# A minibinder for cardiac myosin-binding protein C

The target is a fibronectin type-III domain of human cardiac myosin-binding protein C.

Target sequence: APAAPKISNVGEDSCTVQWEPPAYDGGQPILGYILERKKKKSYRWMRLNFDLIQELSHEARRMIEGVVYEMRVYAVNAIGMSRPSPASQPFMPIGPP

Starting binder, 92 residues: SKIAIEAAFRDFMFAVMGYLDKLDEKGLDDKLSLDEKLAAMRPIADRALKKNKVSKKHVRLFKKGEQIIFLTKYGRVIASDYRLTAELNHHH

Predicted complex (target, then binder):
């Protein structure tokens, strides 16, 4: 599983999510990644991408200003999905004053 | 067509995401039963199919255990209290 993703460039409804490949790829090349978000107060994780993400970064959109979120990431290879990463640090989309 | 079914699949998932976010904003997410949520998702599915000109024969929307599943030959959307996700079938 990858390490927890890092959050940057937080805007009013978006942010940049970045992560690193897992230390061990399960013996198969990584085909891509799946990203999920969750509201801090919620139990439900929601998948953000349909196609696997090939990069180590993703711009998350369609978030609610003022709501605290967490992100997590999965690595995918030919055998299947990894376990999820630990959740990112909590963050809140908020625009400039 | 395959492209149309995939578009309906994506439209459904995005619309359900918005629906669930609205429920949470209104404080209703933990007050509606799984059956009530399924009933609300049926018109969402119908609109996604109609927009993309996809016949209902290509999809199924049903409850399984604690999950609501939107199933197509290209994959499934899975909604539960714990997750909203998609599993895509691998095809050549």
């Amino acid at each position: 599983a990858p390490a927890a993703p890092k959050i940057s460039n937080v805007g009013e409804d978006s942010c940049t999510v970045q992560w690193e490949p897992p230390a061990y790829d399960g013996g198969q090349p990584i085909l891509g990644y799946i990203l999920e978000r969750k509201k801090k107060k919620s139990y439900r994780w929601m998948r953000l991408n349909f196609d696997l993400i090939q990069e180590l970064s993703h711009e998350a959109r369609r978030m609610i200003e003022g709501v605290v979120y967490e992100m997590r990431v999965y690595a995918v290879n030919a055998i299947g999905m990894s376990r999820p990463s630990p959740a990112s640090q909590p963050f809140m989309p908020i625009g400039p004053p | 067509s395959k492209i149309a079914i995939e578009a309906a699949f994506r439209d459904f998932m995005f619309a359900v995401m918005g629906y669930l976010d609205k429920l949470d904003e209104k404080g209703l997410d933990d007050k509606l039963s799984l059956d009530e949520k399924l009933a609300a998702m049926r018109p969402i599915a119908d609109r996604a199919l109609k927009k993309n000109k996809v016949s209902k024969k290509h999809v199924r929307l049903f409850k399984k255990g604690e999950q609501i599943i939107f199933l197509t030959k290209y994959g499934r959307v899975i909604a539960s209290d714990y997750r909203l996700t998609a599993e895509l079938n691998h095809h050549h």

The site centres on the target strand W45–R47. On one side lie the target's basic R37, K39 and R44, and on the other a loop bearing L48, F50 and D51. The binder lays its first helix across this surface and pairs its fourth strand with the target's strand.

All structures and outcomes here come from computational prediction, not measurement. Each round is compared with the parent, the best design so far. Residues belong to the binder unless identified as the target's.

## Round 1: E6R+D81K

In predicted binding, E6R+D81K improves on the parent. On the first helix, E6 has no stable partner, whereas R6 lies against target F50 and forms a salt bridge with target D51, taking over from R10. Loop residue 81 trades its salt bridge to target R44 for a backbone hydrogen bond and contact with target Y43, while D24 pairs with that arginine. Either mutation could be responsible, and both are carried forward.

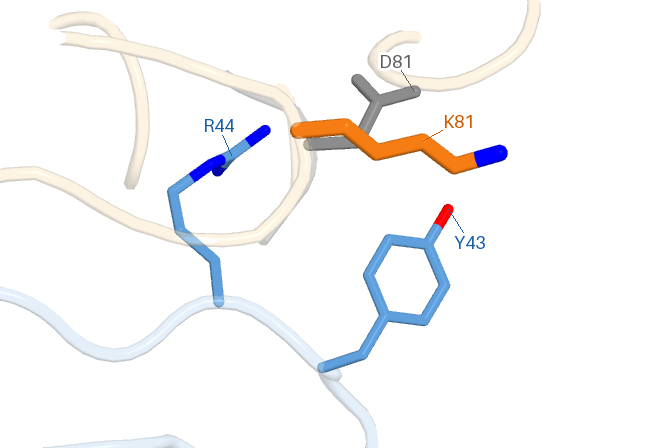
D81K beside target Y43 and R44, with the old side chain gray, the new one orange and target residues blue. These views use one predicted model apiece and draw its polar contacts as dashes; the description keeps to bonds found in a majority of the models.

## Round 2: L71A+Y82D

The computed result for L71A+Y82D is essentially unaltered binding. Position 71, on the second strand, makes no lasting target contact in either form. Loop residue 82 loses its contact with target Y43 but keeps its backbone hydrogen bond to target W45. The ring appears dispensable, although added helix contacts may compensate. The parent stays.

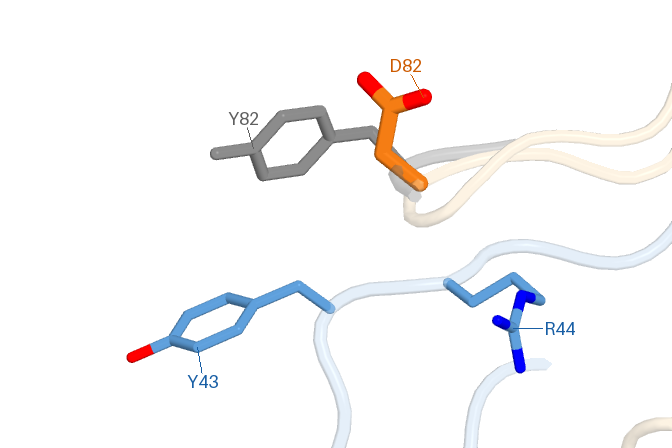
Y82D near target Y43 and R44.

## Round 3: K81S+Y82W

Versus the parent, K81S+Y82W is predicted to bind about equally well. Both loop positions release target Y43, and S81 only grazes target R44, but the backbone bond from position 82 to target W45 persists. These side chains seem to matter little, and neither mutation is kept.

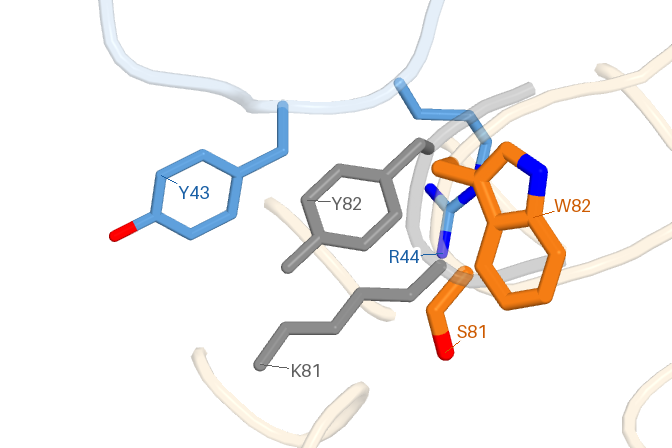
K81S+Y82W beside target Y43 and R44.

## Round 4: F70M+S80T

In modelled binding, F70M+S80T is neither a gain nor a loss. Position 70, on the second strand, has no regular target partner. On the third strand, T80 loses the backbone hydrogen bond that S80 makes to target R44, while F14 gains contact with target L48. The parent is retained.

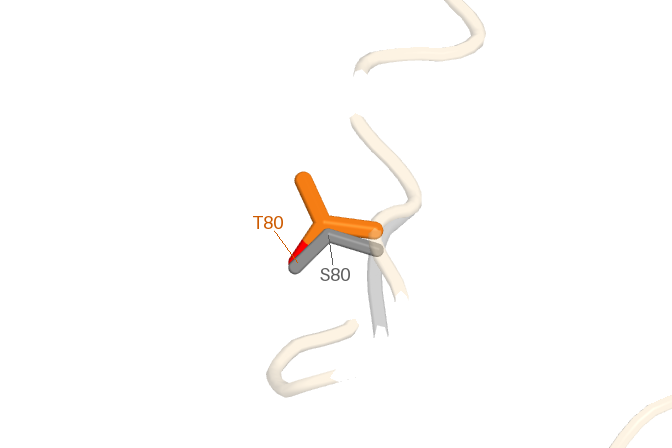
S80T, with no target residue near enough to draw.

## Round 5: F9Y+L20D

Computation gives F9Y+L20D far weaker binding. In the parent's helix, F9 rests on target F50 and L20 on target R44. The variant cannot be placed reliably, so its contacts are unknown. Adding a hydroxyl and a charge to a largely nonpolar face plausibly makes it costlier to bury.

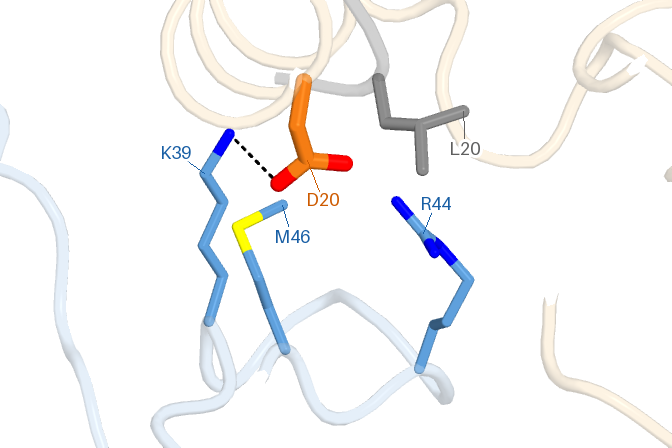
L20D among target K39, R44 and M46.

## Round 6: D21A+D29S

Relative to the parent, D21A+D29S is expected to bind far worse. Helix residue D21 normally forms salt bridges with target R37 and K39, and loop residue D29 with target R44. No dependable arrangement emerges for the variant, probably because neutral side chains cannot balance this basic patch.

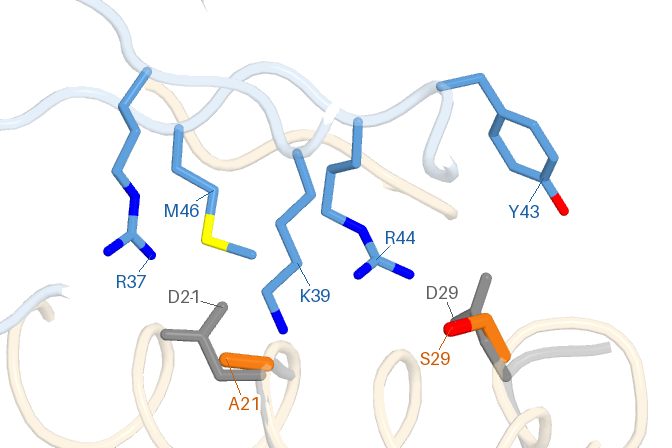
D21A+D29S overlaid on the parent's pose, near target R37, K39 and R44.

## Round 7: F9M

For predicted binding, F9M is a step forward. Methionine keeps the contact with target F50, and further along the helix M13, F14 and D24 gain packing against target R47, L48 and K39, respectively. A flexible chain may let the helix settle better than a rigid ring does. F9M joins the parent.

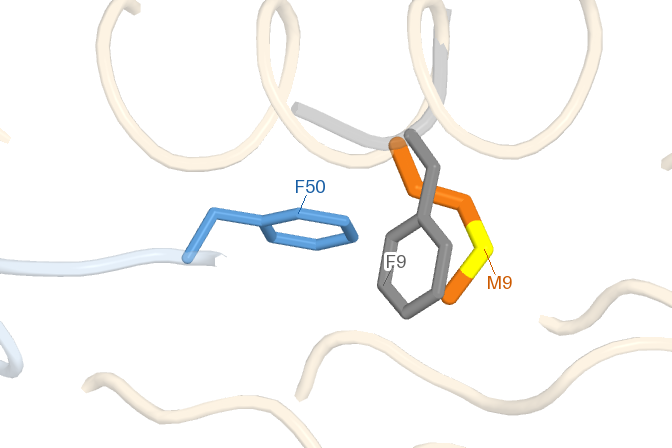
F9M beside target F50.

## Round 8: L84D

L84D yields much weaker computed binding. On the fourth strand, L84 covers target M46 and pairs through its backbone with target W45 and R47. Aspartate preserves the pairing but leaves the methionine for a salt bridge with target R44, which loses its link to D24. The new ion pair apparently cannot repay the lost nonpolar contact and the displaced bridge.

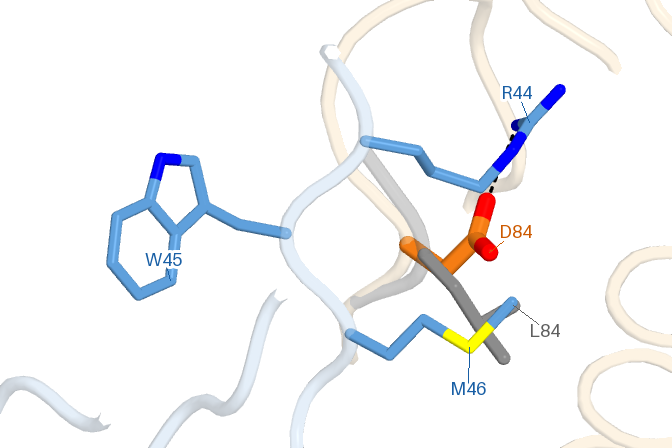
L84D with target R44, W45 and M46.

## Round 9: L84P+T85I

Against the parent, L84P+T85I is predicted to bind far worse. T85 only brushes target E36 and R47, whereas L84 takes part in strand pairing. The variant's placement is uncertain, but proline lacks an amide hydrogen and suits strands poorly, making it the likelier cause.

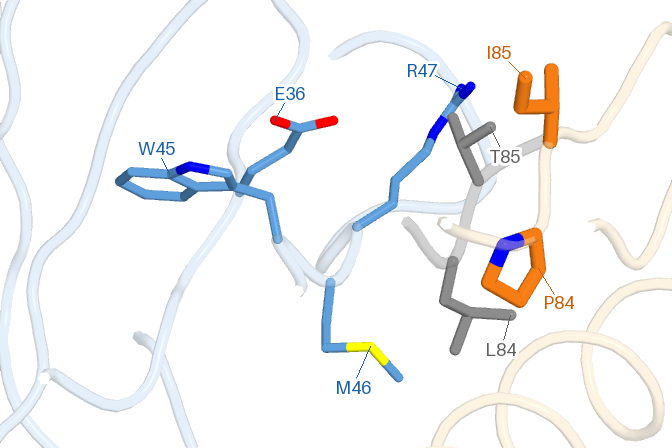
L84P+T85I near target E36, W45, M46 and R47.

## Round 10: E25W+L84K

In modelled binding, E25W+L84K is a large step backward. In the parent, helix residue E25 touches target I64, and L84 covers target M46. The variant has no trustworthy modelled complex. Lysine may be repelled by the basic surroundings, though the bulky tryptophan could also contribute.

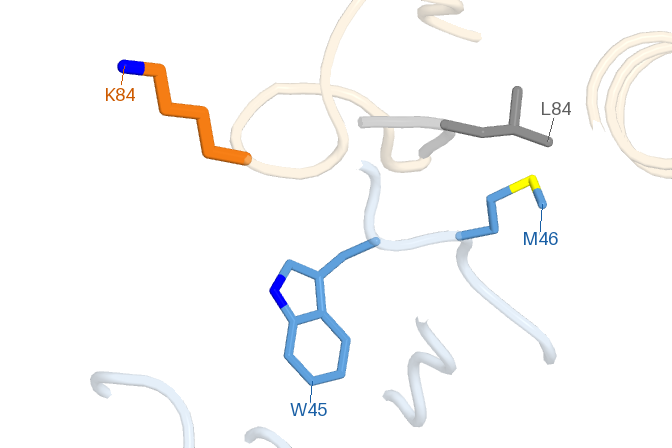
L84K overlaid on the parent's pose, beside target W45 and M46.

## Round 11: R6M+L84P

The prediction for R6M+L84P is much weaker binding. M6 still touches target F50 but cannot form the salt bridge to target D51. P84 contacts target R44 and M46, yet loses the backbone bonds to target W45 and R47. Nonpolar contact alone seems unable to replace these polar links.

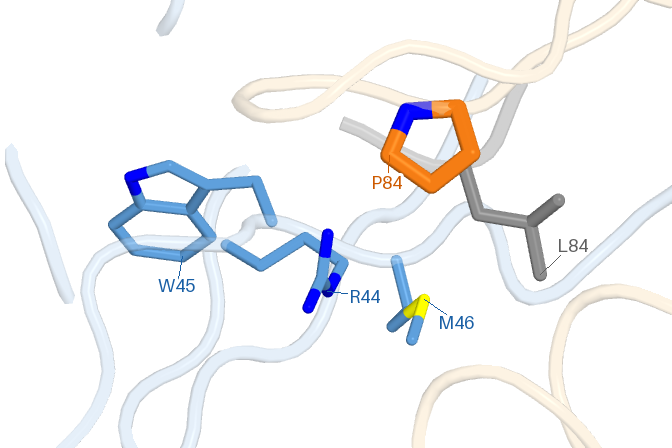
L84P with target R44, W45 and M46.

## Round 12: L20F+R83G

L20F+R83G is expected to bind about as well as the parent. F20 meets target R44 and M46 as leucine does, though some nearby helix contacts lapse. On the fourth strand, glycine removes R83's salt bridge to target E36 and hydrogen bond to target Y74, but also its likely repulsion from target R72. These effects may cancel, and the parent stands.

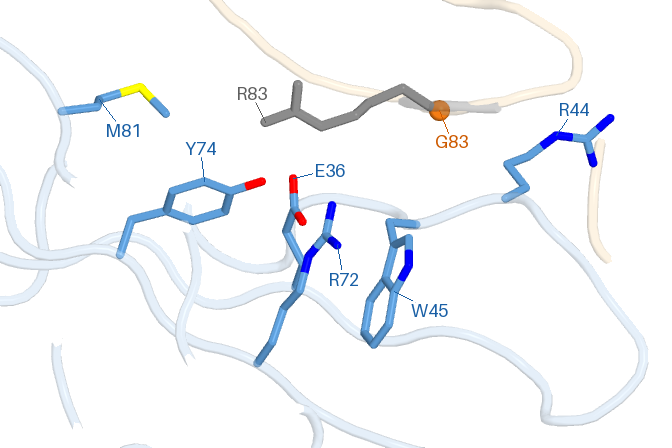
R83G near target E36, R72 and Y74.

## Round 13: D24E+R83S

In terms of predicted binding, D24E+R83S is an improvement. E24 keeps the salt bridges to target K39 and R44 and adds a hydrogen bond to target S42, while E25 also pairs with target K39. S83 gives up the arginine's attractions and repulsion alike. Glutamate's extra reach is a plausible explanation, though it is not tested alone. Both mutations are carried forward.

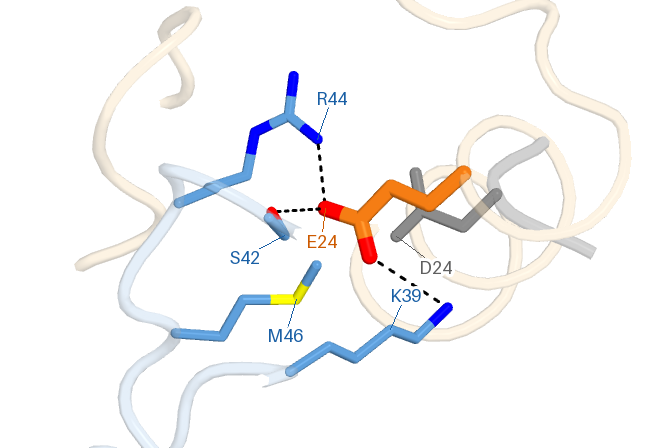
D24E among target K39, S42 and R44.

## Round 14: E24D+S83E

Computed binding weakens with E24D+S83E. The shorter D24 retains its salt bridges but loses target S42, and target K39 loses its bridge to E25 and backbone bond with D21. E83, like serine, hardly meets the target. This suggests that length matters at position 24, although the added charge at 83 may contribute.

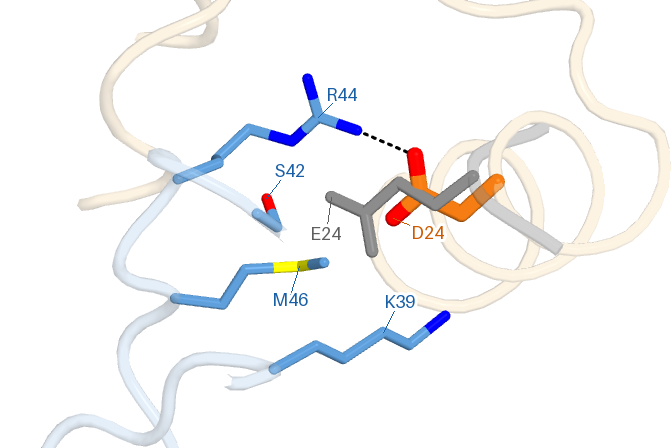
E24D among target K39, S42 and R44.

## Round 15: M17W+D21Y

Compared with the parent, M17W+D21Y is modelled to bind far worse. In the helix, W17 retains methionine's contacts with target R37, M46 and L48. Y21 replaces the salt bridges to target R37 and K39 with hydrogen bonding and packing, and E25 also loses target K39. Lost charge and added bulk are both plausible causes.

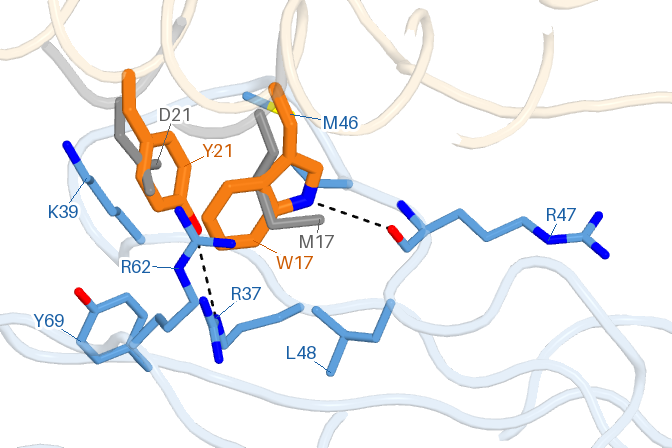
M17W+D21Y with target R37, K39, M46 and L48.

## Round 16: K81E+L88A

K81E+L88A brings neither gain nor loss in predicted binding. With either charge, position 81 now only skims target Y43 and R44. On the fourth strand, A88 loses leucine's contact with target F50, perhaps tolerably because the helix still covers that ring. The parent is unchanged.

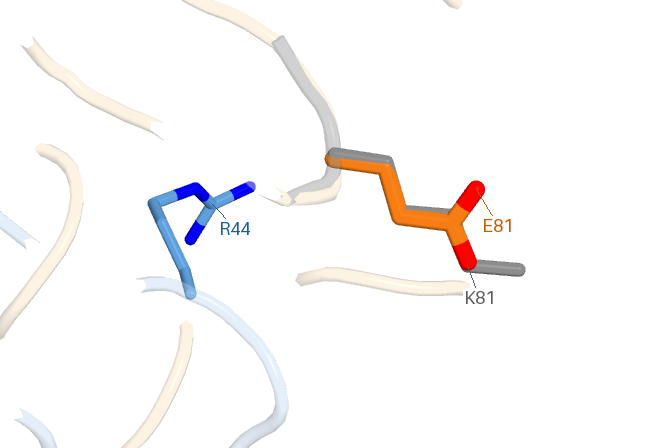
K81E beside target R44.

## Round 17: M13Q

For M13Q, computed binding is far weaker. Helix residue M13 lies against target R47 and F50. Glutamine instead touches target M46 and hydrogen-bonds to the backbone of target R47. Despite new contacts elsewhere, F14 and M17 lose target L48, and D21 loses its bridge to target R37. A polar amide here apparently shifts the helix into a poorer fit.

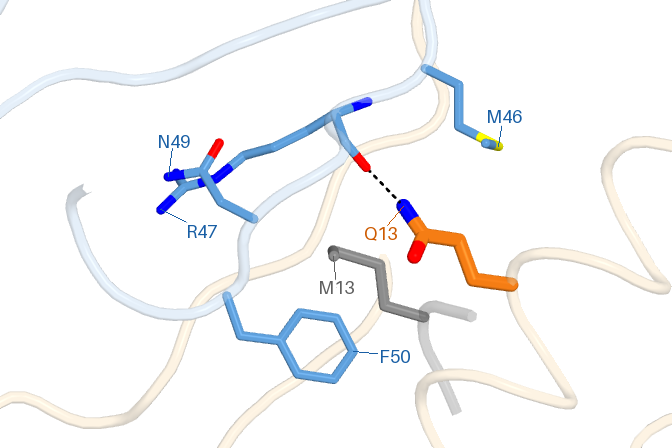
M13Q among target M46, R47 and F50.

## Round 18: S80T+S83R

Versus the parent, S80T+S83R is predicted to bind similarly. T80 keeps the backbone bond to target R44. R83 regains target E36 and Y74, along with its proximity to positively charged target R72, again suggesting little net benefit from arginine. Neither mutation is kept.

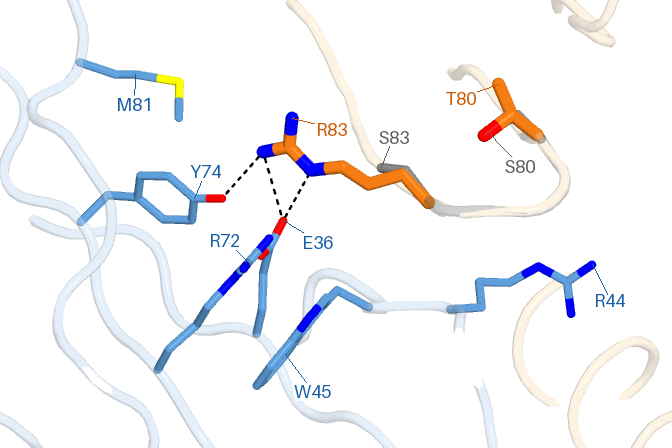
S80T+S83R with target E36, R44, R72 and Y74.

## What this target wants

The best design is the round 13 variant, which carries E6R+F9M+D24E+D81K+R83S and is predicted to bind far better than the start.

Final sequence: SKIAIRAAMRDFMFAVMGYLDKLEEKGLDDKLSLDEKLAAMRPIADRALKKNKVSKKHVRLFKKGEQIIFLTKYGRVIASKYSLTAELNHHH

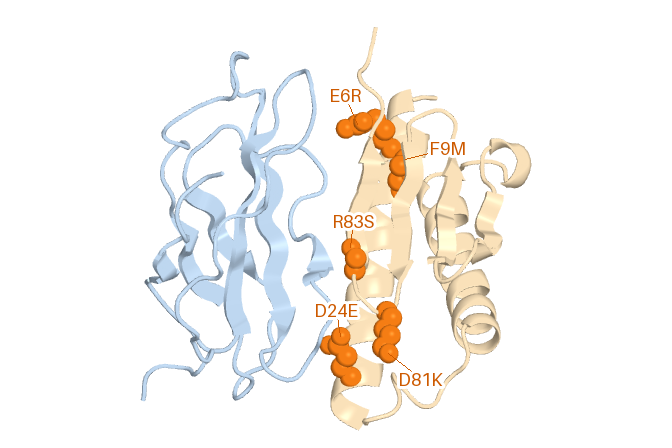
The final complex, with the target pale blue, the binder pale orange and side chains that differ from the start as orange spheres.

The predictions favor a nonpolar helix face over target M46, L48 and F50, with flexible methionines at positions 9 and 13, alongside F14, M17 and a hydrophobic residue at 20. Complementary charges flank this face: R6 meets target D51, while D21, E24, E25 and D29 engage the patch formed by target R37, K39 and R44. The longer acid appears preferable at 24.

They also favor leucine at 84, which combines strand pairing with cover for target M46. Positions 70, 71, 80–83 and 88 appear more permissive. The changes to avoid are charge or proline at 84, polar groups in the helix's nonpolar face, and removal of the acids facing the basic patch.